Q: The target is a Pseudomonadota protein containing the N-terminal domain of type I restriction-modification subunit M: MAIKKNELYSSLWASCDELRGGMDASQYKDYVLTLLFVKYVSDKAKGNPYAMIEVPQGASFDDMVALKGEKNIGEAINLTISALAEANDLKGIIDIADFNDEDKLGKGKEMIDRLTKLIGIFEGLDLS

The starting minibinder is: MSKKKKKYLKKLLFIAEFKELMLELKEFLEDALEEFLDDSDDDDDDDDDDDDEEEYEELFELLDYFFDFFDALDYKVVTKIEKEQ

The predicted pose of the binder on its target:
Amino acid sequence: MAIKKNELYSSLWASCDELRGGMDASQYKDYVLTLLFVKYVSDKAKGNPYAMIEVPQGASFDDMVALKGEKNIGEAINLTISALAEANDLKGIIDIADFNDEDKLGKGKEMIDRLTKLIGIFEGLDLS
Amino acid sequence: MSKKKKKYLKKLLFIAEFKELMLELKEFLEDALEEFLDDSDDDDDDDDDDDDEEEYEELFELLDYFFDFFDALDYKVVTKIEKEQ
Repeated sequence: MAIKKNELYSSLWASCDELRGGMDASQYKDYVLTLLFVKYVSDKAKGNPYAMIEVPQGASFDDMVALKGEKNIGEAINLTISALAEANDLKGIIDIADFNDEDKLGKGKEMIDRLTKLIGIFEGLDLS
Repeated sequence: MSKKKKKYLKKLLFIAEFKELMLELKEFLEDALEEFLDDSDDDDDDDDDDDDEEEYEELFELLDYFFDFFDALDYKVVTKIEKEQ
């Protein structure tokens, strides 16, 4: 494993810090787990034609990075995850979280800033 | 074996690798917590971090949810393999 465990630990801690104010762990687990899953799948697939999980064009973690700061970021993340789930027959498992849920994630700029920050937390990891 | 069954078997291998990473992280966190508790009697900077043990417990709870998720993934994929027979 190229990543040091302390880096993964720090990213999980930071994700919990970002979400804790609006949710408890039973609620925010799906957000953290889903982003980590997409990151892990994307990193394992980079430069690997034999990747075990299919990553459709437009459904990678890098495609999520391109969404940072966008007005429709929550809806776009949901669509990205849905595409990944559909390609791998994982609907109902990896697409549980609603990244457009204003009650949990805030409205307007608050949601944009929170989701942008969450994506940034995982962006620095190398899980390949 | 069929293409579809082979594809599902690949998913099981992926899940096992991801689960192993999370087990290694859990072991890392267990060691870190043990060292924290052993070293806390000489604590010079505890004014803002009094709840660190509770934050470790929250992370362990999160990892328990992750292992439940892996079990659900395994079950769904195994069920798909069985239906392809």

Where do they meet?

A: Two binder helices cover a largely hydrophobic, helical target surface and its neighbouring loops. All structures and binding outcomes here are computed, not measured. Each step alters the template, the best binder so far, and only improvements carry forward.

Q: Take F18A and F70L. Binder Phe18 touches target Leu36, Phe37 and Tyr40; Phe70 has no steady partner. Could these replacements weaken the interaction?

A: Yes, weakening is predicted. Ala18 keeps only Tyr40 and Leu70 gains nothing, so lost packing may contribute on this template.

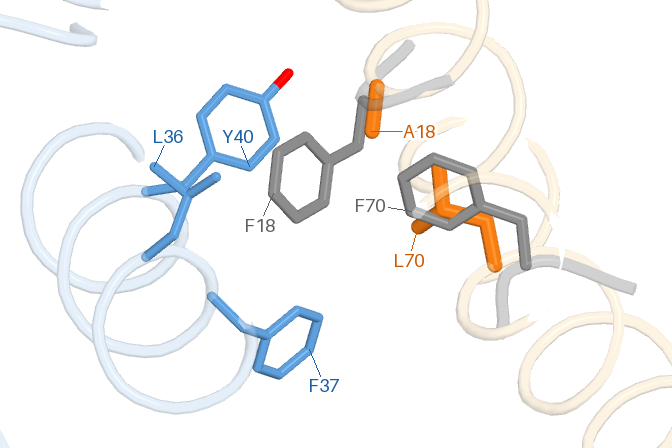
F18A and F70L (old side chains gray, new orange) with target Leu36, Phe37 and Tyr40 (blue). Here and below, any dashes link polar atoms that lie close in one sampled model; some don't hold up in repeat predictions, and the text doesn't count them.

Q: Binder Glu55 hydrogen-bonds to target Trp13, and Leu62 meets Lys29. How do E55D and L62F affect the favourability of binding?

A: It is predicted to fall. Phe62 adds target Cys16, Tyr28 and Val32, but the shorter Asp55 loses the hydrogen bond, which may matter more.

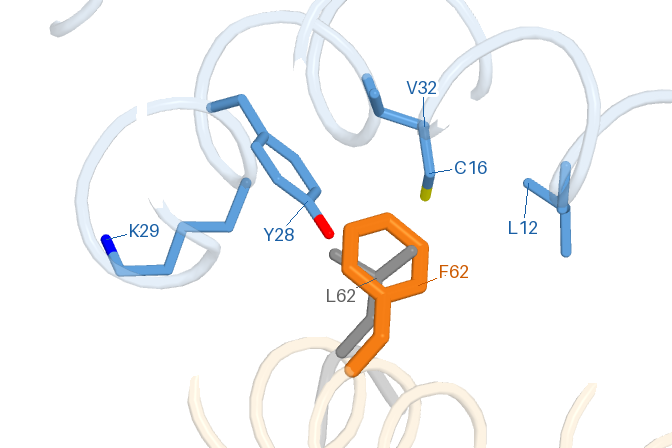
L62F with target Cys16, Tyr28, Lys29 and Val32.

Q: Binder Phe28 touches target Lys5, Asn6 and Tyr9; Tyr65 touches Ala25, Ser26 and Lys29. Do F28W and Y65E improve binding?

A: No, modelled binding worsens. Trp28 keeps its partners, Glu65 retains only Lys29, and binder Glu55 loses its hydrogen bond. Either loss could contribute.

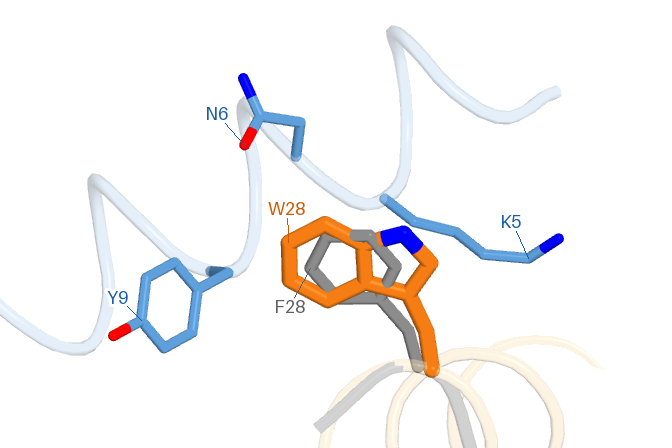
F28W with target Lys5, Asn6 and Tyr9.

Q: Would K10V, L21F, L29I and Y65Q make a stronger or weaker candidate? The originals touch target Met52, Leu8/Tyr40, Tyr9 and Ala25/Ser26/Lys29, respectively.

A: Weaker, by prediction. The first three keep their partners, but Gln65 holds only Lys29 and binder Leu13 leaves Met52, suggesting poorer packing.

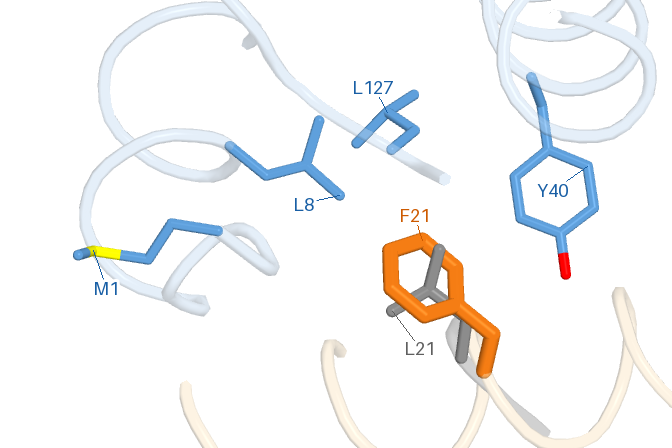
L21F with target Leu8, Tyr40 and Leu127.

Q: Binder Phe14 nestles among target Phe37, Tyr40, Val41, Lys44, Met52 and Ile53, while Glu55 bonds to Trp13. What would you anticipate from F14I and E55I?

A: A large predicted decline. The binder cannot be placed reliably, so blaming the lost ring or hydrogen bond is only inference.

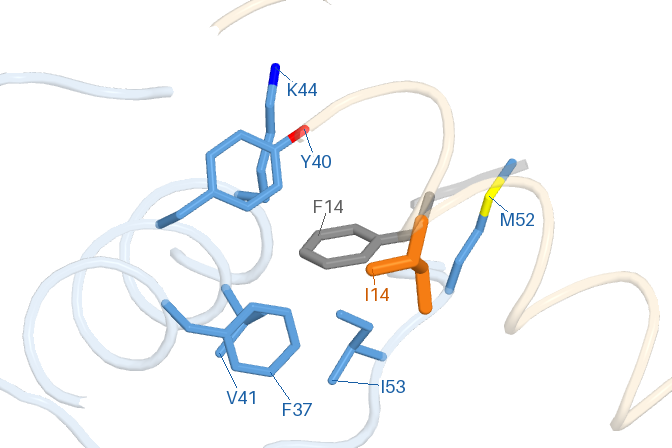
F14I with target Tyr40, Val41, Met52 and Ile53.

Q: Binder Glu17 grazes target Tyr40 and Met52; Glu24 forms a salt bridge with Lys5. Could E17F and E24D weaken binding?

A: Yes, the prediction is far worse, with no dependable bound arrangement. Added bulk or a shortened acid might be responsible.

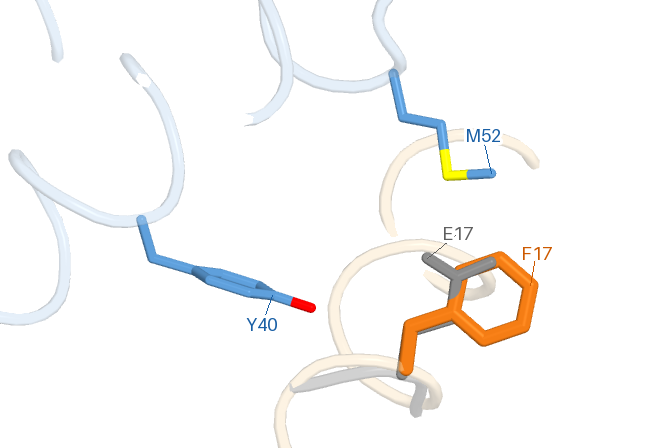
E17F with target Tyr40 and Met52.

Q: Binder Phe66 contacts target Leu12, Leu33 and Leu36; Phe69 contacts Leu33, Phe37, Ile93 and Ile94. How do F66Y and F69I affect binding?

A: Computed favourability drops. Tyr66 hydrogen-bonds to the target backbone at Lys29 and Leu33, but Ile69 only brushes Leu33 and Ile93. The new bonds apparently cannot offset thinner packing.

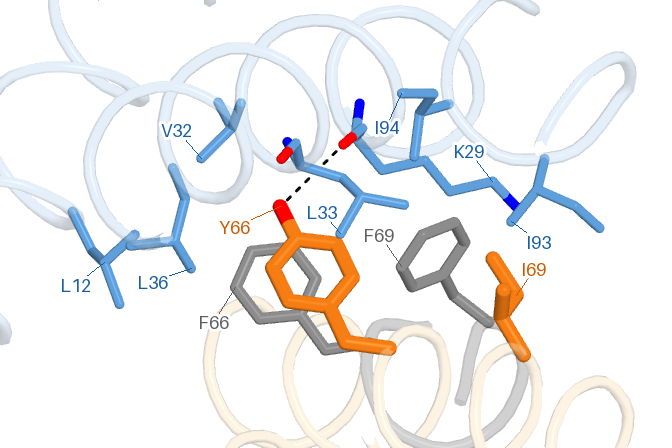
F66Y and F69I with target Lys29, Leu33, Leu36 and Ile93.

Q: Do K11V, L21F, E58T and F69V improve binding? The originals meet target Ile53/Asn88, Leu8/Tyr40, Arg20/Tyr28 and the patch around Phe37, respectively.

A: Yes, predicted binding rises, and this becomes the template. Val11 gains target Leu90, Phe21 adds Leu127, and Thr58 trades a salt bridge and hydrogen bond for contact with Trp13 and Cys16. These nonpolar gains may outweigh Val69 keeping only Leu33.

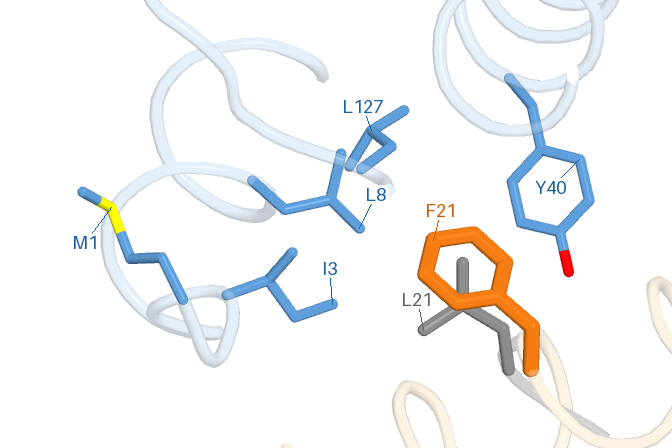
L21F with target Ile3, Leu8, Tyr40 and Leu127.

Q: Binder Phe28 now touches target Lys5 and Asn6, and Val69 touches Leu33. Is F28W with V69F stronger or weaker?

A: Stronger, as modelled, so both stay. Trp28 reaches target Tyr9 and Phe69 meets Ile96. The larger side chains plausibly cover more surface, though neither is isolated.

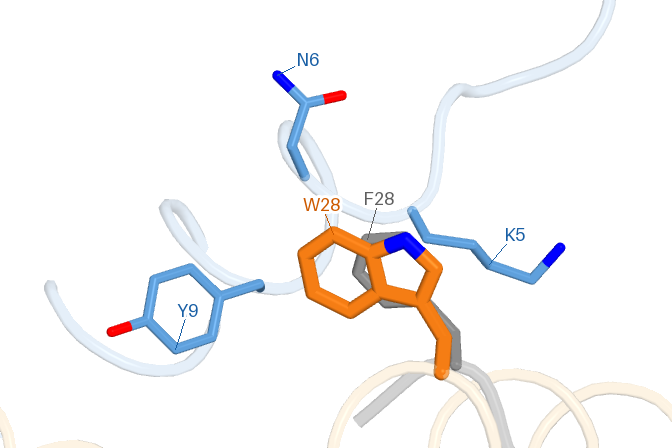
F28W with target Lys5, Asn6 and Tyr9.

Q: Binder Val11 rests against target Ile53 and Leu90, and Lys76 against Ile93. What would you expect from V11L and K76H?

A: A predicted improvement, and both join the template. Leu11 keeps its partners, His76 adds a hydrogen bond to target Asp89's backbone, and binder Phe69 regains Phe37 and Ile93. The target loop seems better held.

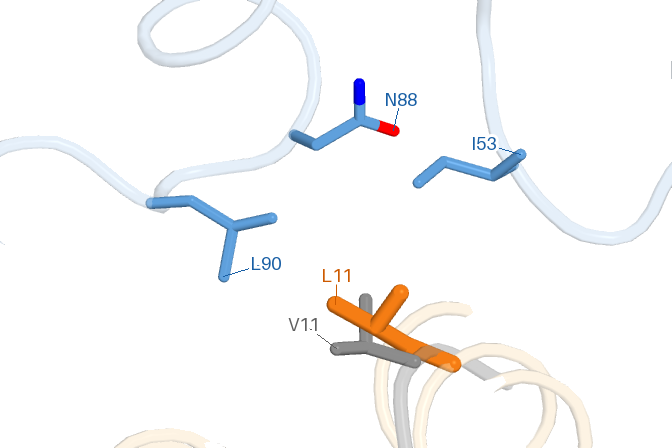
V11L with target Ile53, Asn88 and Leu90.

Q: Binder Leu25 touches target Lys5 and Leu8; Phe66 touches Leu33 and Leu36. Could L25I and F66A weaken the interaction?

A: Unlikely; predicted binding stays similar, so the template stands. Ile25 keeps both partners. Ala66 loses Leu36, but binder Phe18 picks it up, perhaps compensating.

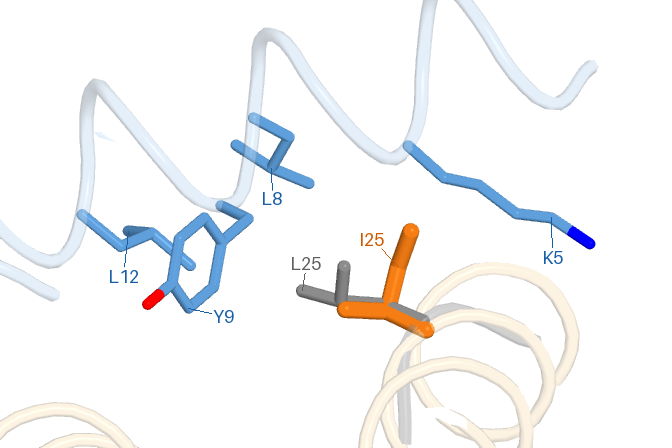
L25I with target Lys5, Leu8 and Tyr9.

Q: How do F14V, E54Y, Y65F and F69L affect binding? The originals meet the target's Val41 pocket, Arg20, Ala25/Ser26/Lys29 and Phe37/Ile93/Ile94, respectively.

A: Modelled favourability falls. Val14 retains only target Met52, and Leu69 touches only Leu33. Tyr54 swaps a salt bridge to Arg20 for a hydrogen bond, while Phe65 keeps its partners. The lost rings are plausible causes.

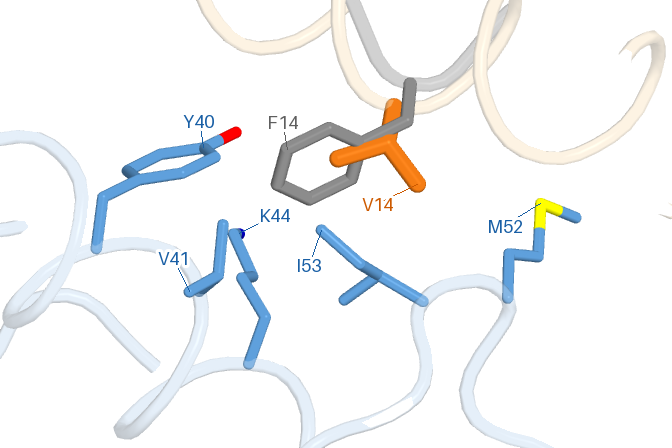
F14V with target Tyr40, Val41, Met52 and Ile53.

Q: Do F18M, D51F, Y65E and L73I help? Binder Asp51 has no steady partner; the others touch target Phe37/Tyr40, Ala25/Ser26/Lys29 and Leu90/Ile93, respectively.

A: No, predicted binding stays about level. Met18 keeps its partners and Phe51 finds none. Ile73 meets target Phe37, Ile93 and Ile94, possibly offsetting Glu65's reduced contact and repulsion from target Asp30.

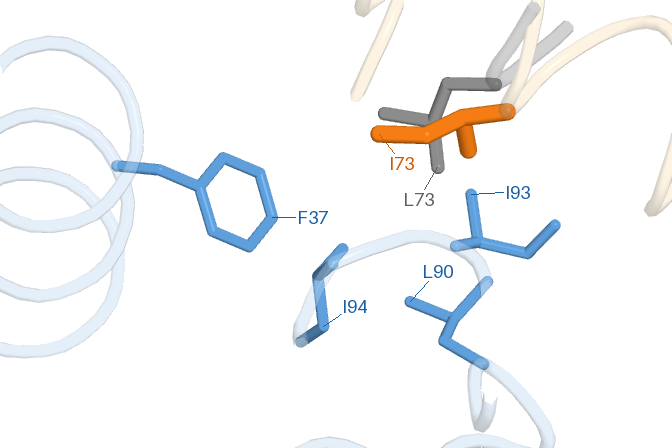
L73I with target Phe37, Leu90, Ile93 and Ile94.

Q: Would Y8P, L11F, L13I and E55Q be stronger or weaker? The originals engage target Asp89, Ile53/Leu90, Met52 and Tyr9/Trp13, respectively.

A: Much weaker, by prediction. Phe11 keeps its partners, but Pro8 and Ile13 disengage, and Gln55 loses the hydrogen bond to Trp13. Proline may also disrupt the helix.

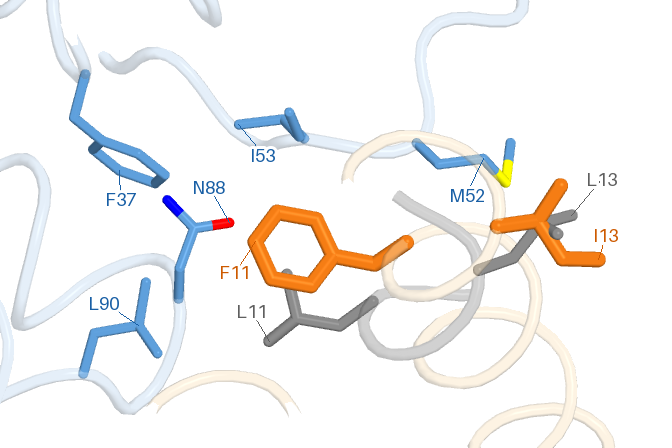
L11F and L13I with target Met52, Ile53 and Leu90.

Q: Binder Thr58 touches target Trp13 and Cys16; Phe69 touches Phe37, Ile93 and Ile94. What should T58F and F69Y bring?

A: A steep predicted decline. Phe58 adds target Tyr28, while Tyr69 leaves Phe37 and hydrogen-bonds to the Ile93 and Ile94 backbone. These contacts do not readily explain so large a drop.

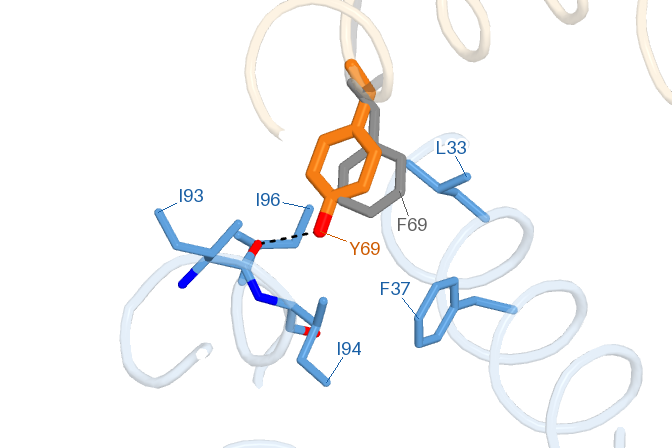
F69Y with target Phe37, Ile93, Ile94 and Ile96.

Q: Could L11K, E17S, E54A and E55V weaken binding? The originals meet target Ile53/Leu90, Tyr40/Met52 (faintly), Arg20 and Tyr9/Trp13, respectively.

A: Yes, severe weakening is expected. Lys11 trades Leu90 for target Asn88, Ser17 grazes Tyr40, Ala54 loses the salt bridge, and Val55 loses its hydrogen bonds. The losses probably add up.

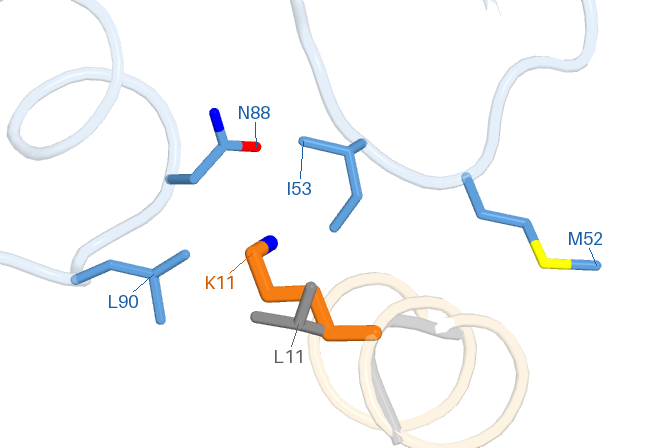
L11K with target Ile53, Asn88 and Leu90.

Q: Binder Phe18 contacts target Phe37 and Tyr40; Leu59 contacts Tyr9, Leu12 and Trp13. How do F18A and L59V affect favourability?

A: It is essentially unaffected in the model. Val59 keeps its partners and Ala18 retains Tyr40, suggesting this template can spare that ring.

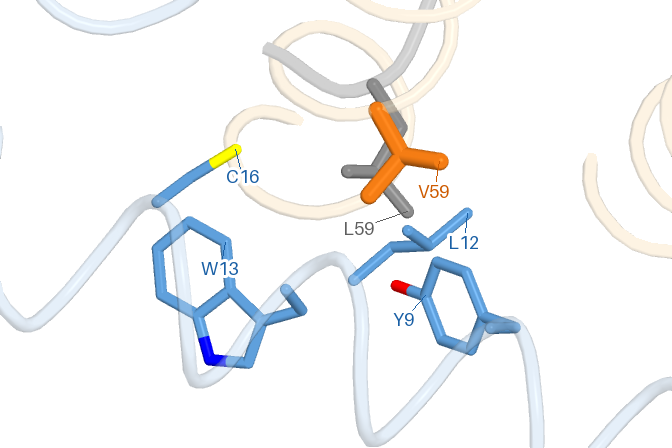
L59V with target Tyr9, Leu12 and Trp13.

Q: Do F18M, E55K, Y65E and F69L improve binding? The originals touch target Phe37/Tyr40, Tyr9/Trp13, Ala25/Ser26/Lys29 and Phe37/Ile93/Ile94, respectively.

A: No, predicted binding worsens. Met18 keeps its partners, Glu65 holds only Lys29, Lys55 loses the hydrogen bonds, and Leu69 scarcely reaches Ile93. Since F18M and Y65E appear in a neutral step, the other two are likelier causes.

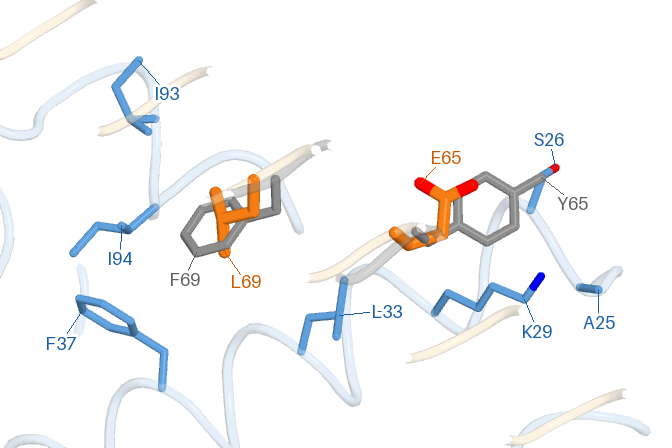
Y65E and F69L with target Lys29, Phe37 and Ile93.

Q: Which design comes out best?

A: The one carrying K11L, L21F, F28W, E58T and K76H, predicted to bind far better than the start: MSKKKKKYLKLLLFIAEFKEFMLELKEWLEDALEEFLDDSDDDDDDDDDDDDEEEYETLFELLDYFFDFFDALDYHVVTKIEKEQ

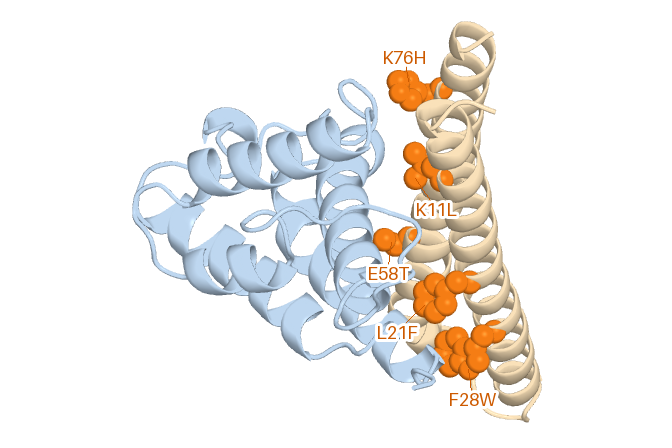
The final complex, target pale blue and binder pale orange, with changed side chains as orange spheres.

Q: What does this target want from a binder?

A: The predictions favour a broad hydrophobic face with polar anchors, though grouped replacements leave individual credit uncertain. On the first binder helix, that means nonpolar Leu11 against target Ile53 and Leu90, and aromatics at 14, 21 and 28 against target Val41, Leu8 and Tyr9, respectively.

On the second, they favour Glu54 pairing with target Arg20, Glu55 hydrogen-bonding to Tyr9 and Trp13, compact Thr58 beside Cys16, Phe69 against Phe37 and Ile93, and His76 bonding to Asp89's backbone.

Binder positions 18, 25, 59 and 66 look more forgiving in the final template. The predictions argue against replacing Glu55, shrinking Phe14, putting proline at 8, or combining E17F with E24D or T58F with F69Y.